A nanobody on a phosphopantetheinyl transferase domain, mutation by mutation

The binder covers a patch of the target with two distinct halves. One half is helical and offers two arginines among small polar residues, a leucine and a phenylalanine, with an isoleucine and a proline in the adjoining loop. The other half is built from loops and strand edges, where an exposed tryptophan sits near a glycine, an alanine, a valine and a proline, with a tyrosine and a histidine close by. The patch therefore asks for negative charge on one side and for flat, greasy side chains on the other.

The target is a 4'-phosphopantetheinyl transferase domain-containing protein from Agaricomycetes, and the binder is a nanobody, a single antibody domain. Everything said here about structure and binding was computed by a structure prediction model; none of it was measured in an assay.

Target sequence: MAILGIGVDLVNIPRITALLSRRDSQRFASRILSPDELALWQSIPLNRRVQFLAVRWGVKEAAYKAMFPVVRPTWKDLTYHGAKVADDGQWLKPSLTYRPPASSIPVIGRIHVSVSHDADYVYASVLVDGYS
Starting nanobody sequence: QVQLQESGGGLVQPGGSLRLSCAASGSITSFDDMGWYRQAPGKQREQVATIERDGSALYADSVKGRFTISRDNAKNTVYLQMNSLKPEDTAVYYCNAYRLTRGGGDIVSWGQGTQVTVSS

Predicted structure:
Amino acid sequence: MAILGIGVDLVNIPRITALLSRRDSQRFASRILSPDELALWQSIPLNRRVQFLAVRWGVKEAAYKAMFPVVRPTWKDLTYHGAKVADDGQWLKPSLTYRPPASSIPVIGRIHVSVSHDADYVYASVLVDGYS
Amino acid sequence: QVQLQESGGGLVQPGGSLRLSCAASGSITSFDDMGWYRQAPGKQREQVATIERDGSALYADSVKGRFTISRDNAKNTVYLQMNSLKPEDTAVYYCNAYRLTRGGGDIVSWGQGTQVTVSS
């Protein structure tokens, strides 16, 4: 299985805080977050929203770097799903879904994502398999 | 899945008190935040109070000094003590639980809500 690309991004959380403080936070978040992500962001505690956004920012920046130039995803084409416990108790690892506008046919394989955060930083890594 | 059930709502006169309870079907120590939200007719839902695992609490400005959030880990229950109630506090009150997972996920659980009405 060939690798199409790898991308990484490092996000300074205080920089995201500053962006939110200078803007309408709802409008800014809506430009970055897909509809599903925005709905979740609106339902979490206020003090958790900056990091939520920082994670999606980093993942989507890393995804762009991994897919370019074969695919040029937009912010809203991508949805990040953090690790979850499924209904059967099984842990589901994080995933990234790419849903391009209609009429596009993706030429990429599976997308792998990992996120780490410590103190003021979020680190995101995205690896995309080739299609063959 | 943790299920949350609110109780303790009702009709009360201005200046009165109520205590809301939120019983969880599982351990509340598995969540990073527990909290109370409210929604009045025709208004957006707003955060009222949250309490972290370590007991740290945050309150909306409109309820500071009147409301107290607390948790009882042994009973898997979160409480909202509401004193000096005003007609403006009339709303459906929802319990909420939030967990940040190790992989950057967000687990959110909501209760079904309990009606609080402050009226003479």

Residues are numbered sequentially along each chain, not by an antibody scheme. In the starting model, binder D33 in CDR1 formed a salt bridge with target R48, and binder D106 in CDR3 formed one with target R56 while also touching L40 and F52. Binder Y98 lay against target I44, P45 and R48. Further along CDR3, binder R99 and T101 reached target W91, and the backbone of binder G103 hydrogen-bonded to target Y80. This was the first template.

The likely effect of Y98K+T101I was that binding got much weaker, by the model's estimate. In the template, Y98 rested on target I44, P45 and R48, while the T101 side chain hydrogen-bonded to the backbone of target A83 and packed against A83 and W91. The mutant's placement was too uncertain to read new contacts from. Lysine probably suited position 98 poorly because it brought a positive charge towards R48. The two mutations were not separated, and the template stayed unchanged.

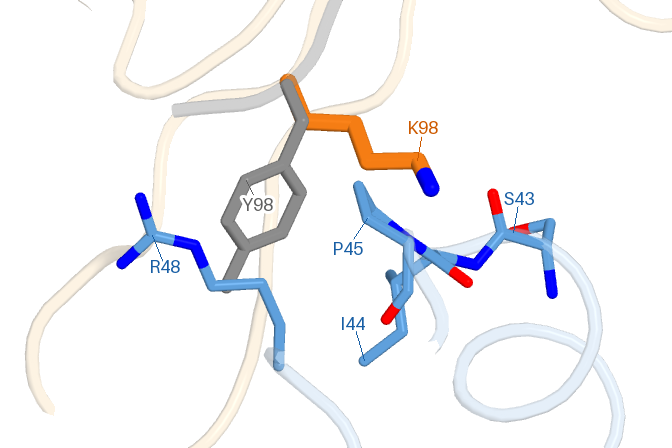
Close-up of Y98K laid onto the earlier design's pose, with the old side chain in gray, the new one in orange and target residues S43, I44, P45 and R48 in blue. These views use one predicted model apiece and draw its polar contacts as dashes; the discussion ignores those that don't recur across predictions.

As a variant of the template, G103S was predicted to be a weaker binder of the target. G103 is in CDR3, where its backbone hydrogen-bonded to target Y80. Serine could in principle have kept that bond, since it belongs to the backbone, but the mutant was not placed with confidence. The contacts do not explain the loss, and G103 was retained.

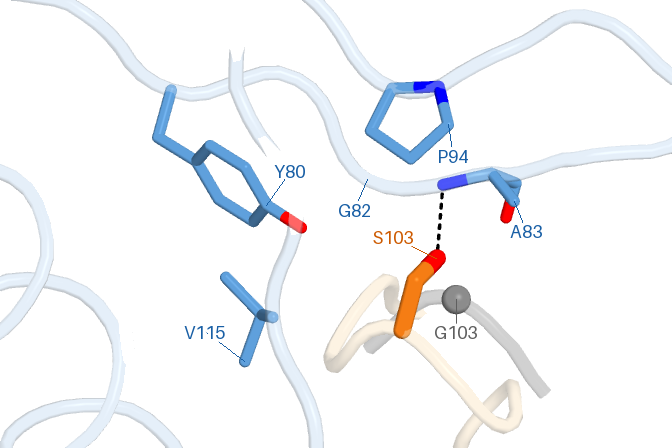
Close-up of G103S, with target residues Y80, G82, A83, P94 and V115.

Y98E+G105A+D106N, all within the binding region of CDR3, strongly disfavored binding to the target in the model. Y98 had its contacts with target I44, P45 and R48, G105 only grazed G82 and A83, and D106 paired with R56 while packing on L40 and F52. No trustworthy pose emerged for the mutant. One plausible cost is that asparagine lacks the negative charge that D106 offered to R56, though the three mutations cannot be ranked against each other. The template was kept.

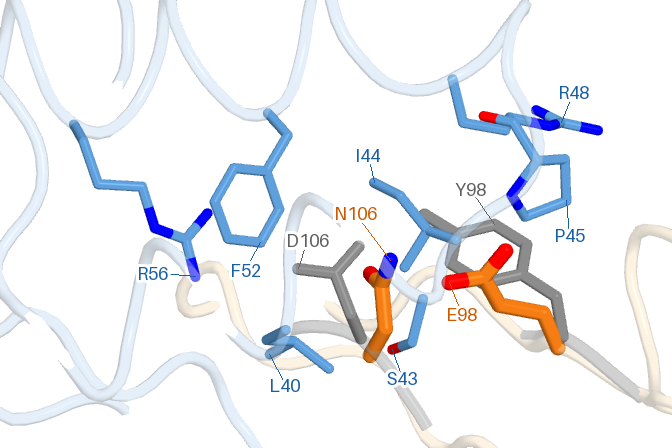
Close-up of Y98E and D106N laid onto the earlier design's pose, with target residues L40, S43, I44, P45, R48, F52 and R56.

L58K+G103Q+V108T was expected to make binding much weaker. L58, in CDR2, packed on target N47; G103 held its backbone bond to Y80; V108, late in CDR3, lay loosely beside L40, S43 and I44. The model did not settle on a position for the mutant, so there are no new contacts to compare. Nothing in the old ones singles out a culprit, and all three mutations were dropped.

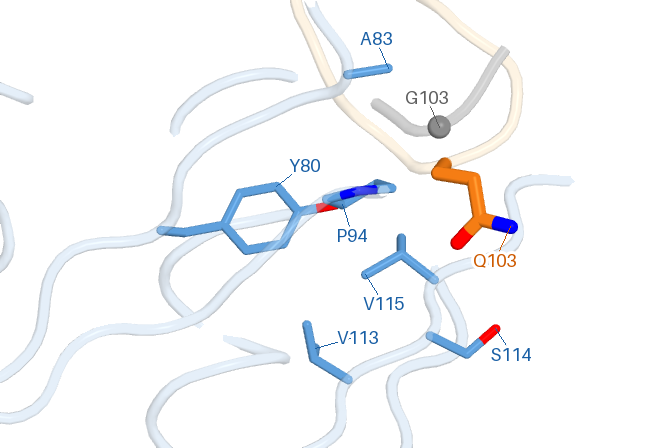
Close-up of G103Q, with target residues Y80, A83, P94, V113, S114 and V115.

The likely effect of G103W was that binding got much stronger, again as a prediction. The backbone hydrogen bond to target Y80 survived, and the new indole side chain packed on target P94. Neighbors shifted as well: L100 now packed on H117, the T101 backbone hydrogen-bonded to H117, and the T101 side chain moved its hydrogen bond from the backbone of A83 to that of G82. The gain probably came from a large aromatic surface where glycine had offered none. G103W was carried forward in the new template.

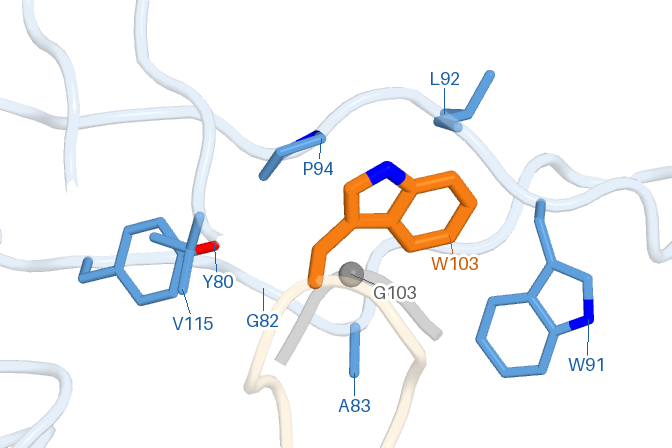
Close-up of G103W, with target residues Y80, G82, A83, W91, L92, P94 and V115.

As a variant of the new template, L100M was predicted to be an equally effective binder of the target. L100 in CDR3 packed on target H117; methionine kept that contact and added Q51. Elsewhere, binder E52 picked up a salt bridge with R48. The near tie makes sense if position 100 mainly needs a flexible, nonpolar side chain, which both residues provide. With no advantage shown, L100 stayed in the template.

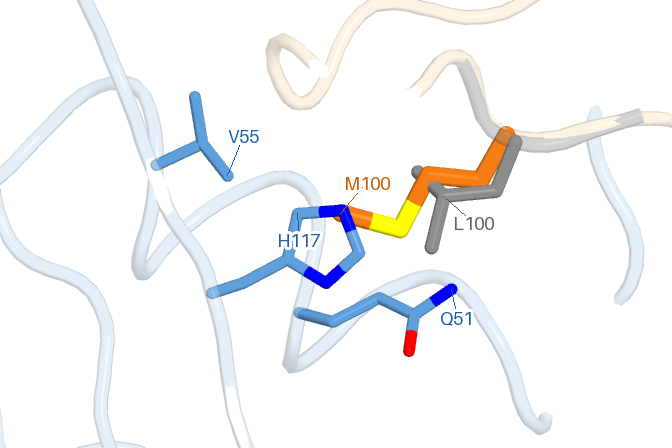
Close-up of L100M, with target residues Q51, V55 and H117.

D32W+T101S, within the binding region of the binder, strongly disfavored binding to the target, according to the model. D32, in CDR1, sat near target R48 with only slight contact. T101 was busier, with its side chain bonded to the backbone of G82 and packed on A83, and its backbone bonded to H117. The mutant gave no dependable pose. Tryptophan removed a negative charge from the neighborhood of R48, which may have mattered, but T101S changed at the same time. Neither mutation was kept.

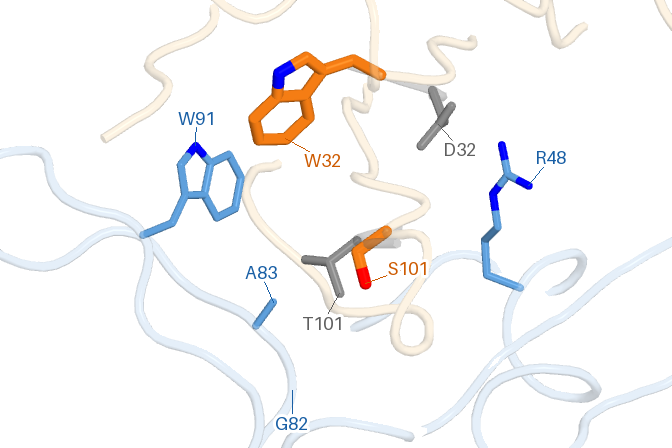
Close-up of T101S and D32W, with target residues R48, G82, A83 and W91.

W103F+D106E was predicted to make binding much weaker. This time the mutant could be examined. F103 lost both the backbone bond to target Y80 and the packing on P94, and lay on A83 instead. E106 kept F52 and the salt bridge with R56, and added L40. Around them, L100 left H117, and T101 gave up G82 and A83 for W91, while E52 gained a salt bridge with R48. Phenylalanine's smaller ring may not have filled tryptophan's place, although the pair alone cannot prove it. The template kept W103 and D106.

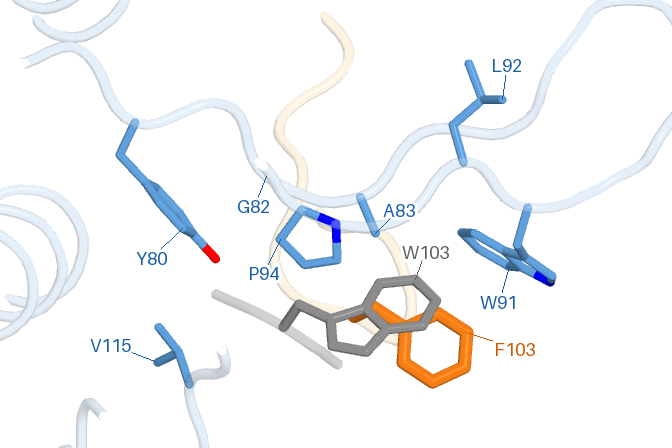
Close-up of W103F, with target residues Y80, G82, A83, W91, L92, P94 and V115.

The likely effect of L58N+I107F was that binding got stronger, on the model's reckoning. N58 in CDR2 gave up L58's packing on target N47 and made no lasting contact of its own. In CDR3, F107 kept I107's packing on W91 and added V85, and T101 also came to rest on W91. A broader aromatic face at position 107 is a reasonable explanation, but the mutations were tested only as a pair. Both joined G103W in the template.

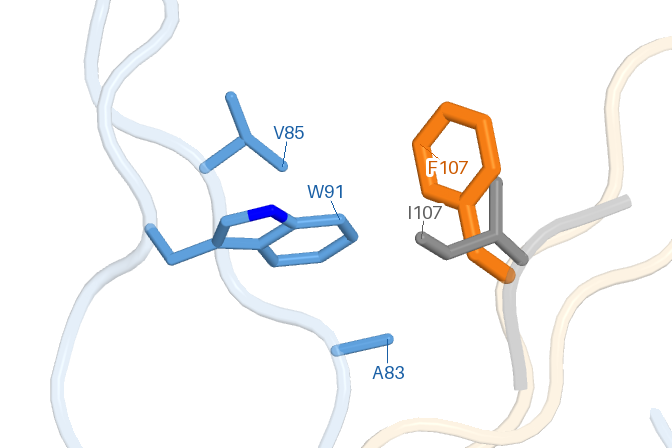
Close-up of I107F, with target residues A83, V85 and W91.

As a variant of this template, N96H+D106E was predicted to be a weaker binder of the target. H96 in CDR3 kept the side-chain hydrogen bond to the backbone of target S43 and added packing on P45. E106 kept F52 and R56 and added I44, while E52 gained a hydrogen bond to N47. The one listed loss was F107's contact with V85. That hardly accounts for the result, which shows that extra contacts do not guarantee a better prediction. N96 and D106 stayed.

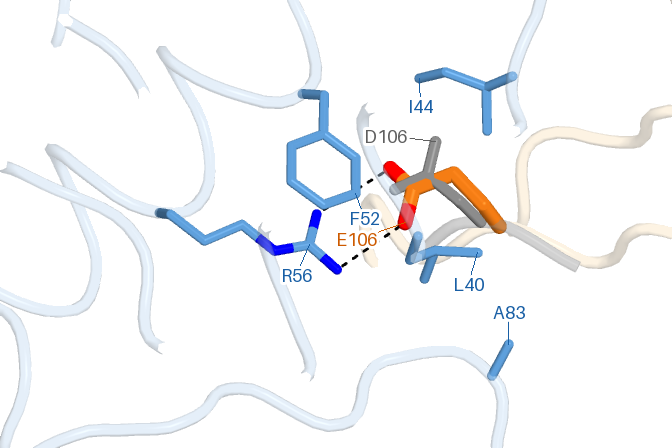
Close-up of D106E, with target residues L40, I44, F52, R56 and A83.

D106S+F107V, within the binding region of CDR3, disfavored binding to the target in the prediction. S106 still touched target F52 but no longer had a salt bridge with R56, and V107 lost the hold on V85 and W91 that F107 had. L100 also came away from H117, and the T101 side chain switched its hydrogen bond from the backbone of G82 to that of A83. The missing charge opposite R56 is a likely contributor, with the smaller side chain at 107 changed alongside it. The template did not change.

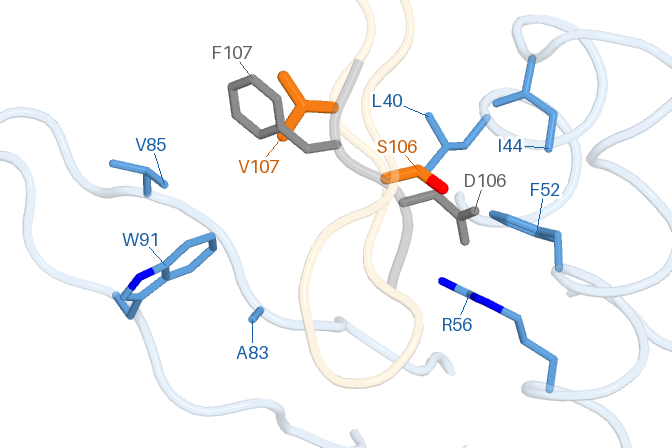
Close-up of D106S and F107V, with target residues L40, I44, F52, R56, A83, V85 and W91.

R102P made binding weaker, as modelled. R102 in CDR3 had only glancing contact with target V115 and H117, and P102 was no different. With the same faint contacts before and after, the interface gives no explanation. R102 remained in the template.

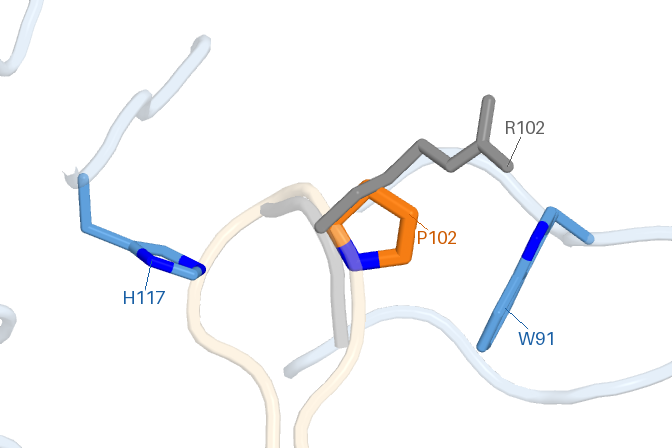
Close-up of R102P, with target residues W91 and H117.

The likely effect of D33N+D106Y+F107G was that binding got much weaker, in the model's view. D33 in CDR1 packed on target P45 and formed a salt bridge with R48; D106 did the same kind of work with F52 and R56; F107 covered V85 and W91. The mutant had no reliable pose. Replacing both aspartates removed the negative partners of two target arginines, a plausible reason for so large a drop, though the loss of F107's ring came with it. All three template residues were kept.

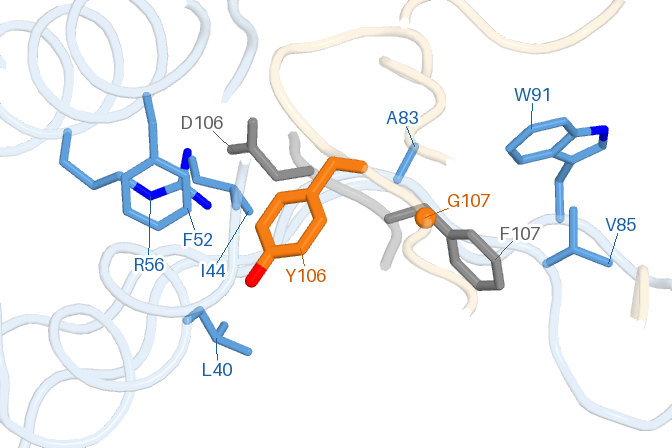
Close-up of D106Y and F107G, with target residues L40, I44, F52, R56, A83, V85 and W91.

As a variant of the template, S56T+R99A+R102P was predicted to be a stronger binder of the target. Position 56 in CDR2 had no steady contact with either residue. A99 kept R99's packing on target W91, and P102 now packed there too. Binder I28 came onto V85 and W91, and Q1 onto V85, while the T101 backbone lost its bond to H117. Two less polar residues beside W91 may have suited it better than two arginines. Since R102P alone had been unfavorable, its value seems to depend on its companions, and the other two were not tested singly. All three entered the template, alongside G103W, L58N and I107F.

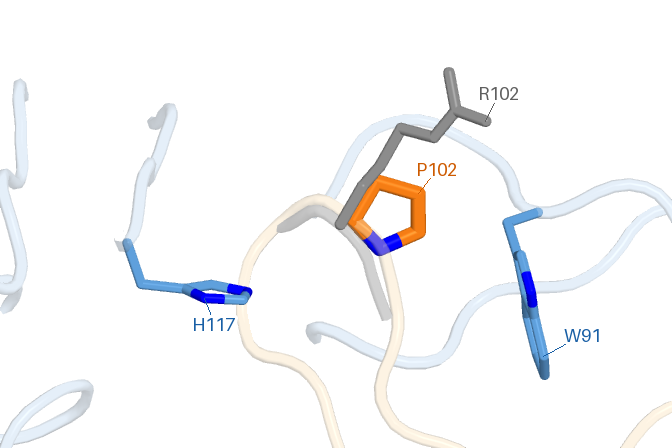
Close-up of R102P, with target residues W91 and H117.

D32G, within the binding region of CDR1, strongly disfavored binding to the target, the model indicated. D32 had only slight contact with target R48, and the mutant could not be placed with confidence. As a single mutation, it ties the large loss to this position. The likeliest reason is the loss of a negative charge close to R48, an effect that a contact list could understate. D32 was retained.

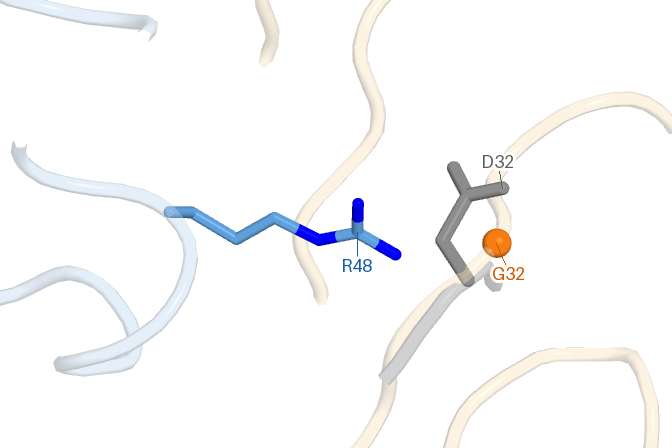
Close-up of D32G, with target residue R48.

W103F made binding much weaker in the prediction, this time with no other mutation present. In the current template, W103 packed on target W91, L92, K93, P94 and V115, and its backbone bonded to Y80. F103 kept none of this and only brushed A83; Q1 and I28 also lost their contacts with V85. Being aromatic was evidently not enough, and tryptophan's greater size is the probable difference. W103 stayed.

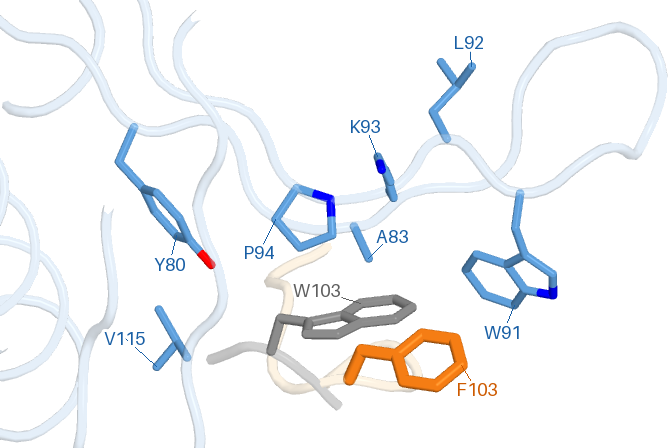
Close-up of W103F, with target residues Y80, A83, W91, L92, K93, P94 and V115.

The likely effect of I28F+D32Y+D106L was that binding got much weaker, as computed. F28 lost I28's packing on target V85 and W91, and Y32 made no steady contact. L106 packed on L40, I44 and F52 but could not form the salt bridge with R56. E52 did gain one with R48, and Q47 and T50 moved onto P45, while D33 left P45. The loss of two aspartates near the arginines fits the outcome, but I28F may also have contributed. The template was left as it was.

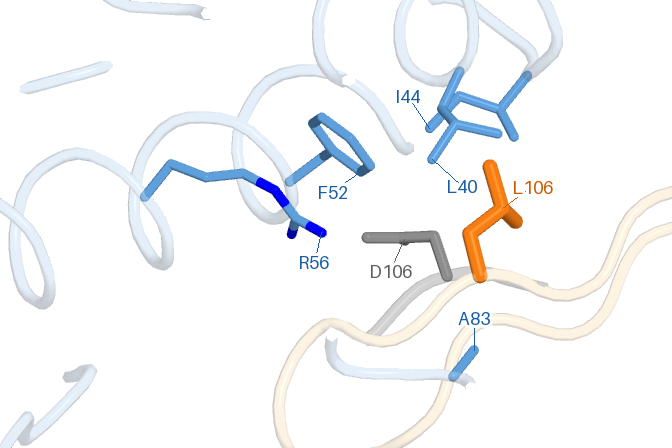
Close-up of D106L, with target residues L40, I44, F52, R56 and A83.

The best design overall was thus the template carrying L58N, S56T, R99A, R102P, G103W and I107F, predicted to bind far more strongly than the starting nanobody.

Final nanobody sequence: QVQLQESGGGLVQPGGSLRLSCAASGSITSFDDMGWYRQAPGKQREQVATIERDGTANYADSVKGRFTISRDNAKNTVYLQMNSLKPEDTAVYYCNAYALTPWGGDFVSWGQGTQVTVSS

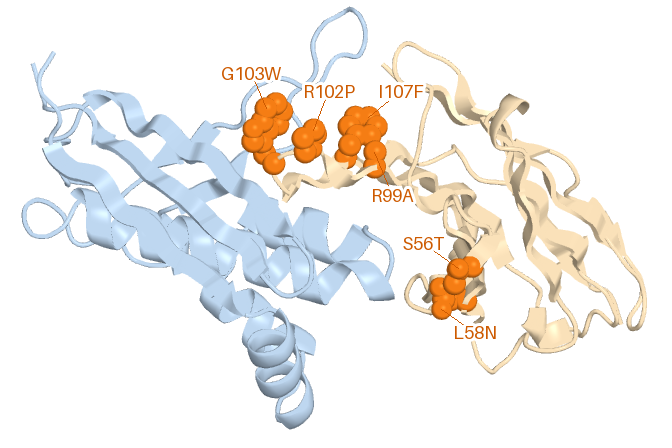
The whole final complex, with the target in pale blue, the binder in pale orange and the side chains that differ from the start shown as orange spheres.

What the predictions favor is a binder that meets both halves of the patch. Position 103 carries the loop side and wants tryptophan: serine and phenylalanine each fared worse alone, and glutamine failed in a group. Position 107, facing W91, appears to prefer phenylalanine, though its gain arrived with L58N, and valine and glycine were tried there only in groups. Leucine and methionine served about equally at 100. Alanine at 99 and proline at 102 worked together with S56T, but proline at 102 should not be taken as good by itself.

On the helical side, the predictions favor aspartate at 32, 33 and 106, near target R48 and R56. The evidence is firmest at 32, where glycine alone was very costly. At 106, asparagine, serine, tyrosine and leucine all appeared in weaker mutants, and so did glutamate, which kept the charge; every one of these came with other mutations. Tyrosine at 98 is worth keeping, since lysine and glutamate both appeared in much weaker groups, and so is threonine at 101, with similar doubt. The things to avoid are removing negative charge near the two arginines, shrinking the tryptophan at 103, and assuming that more contacts will mean a better binder.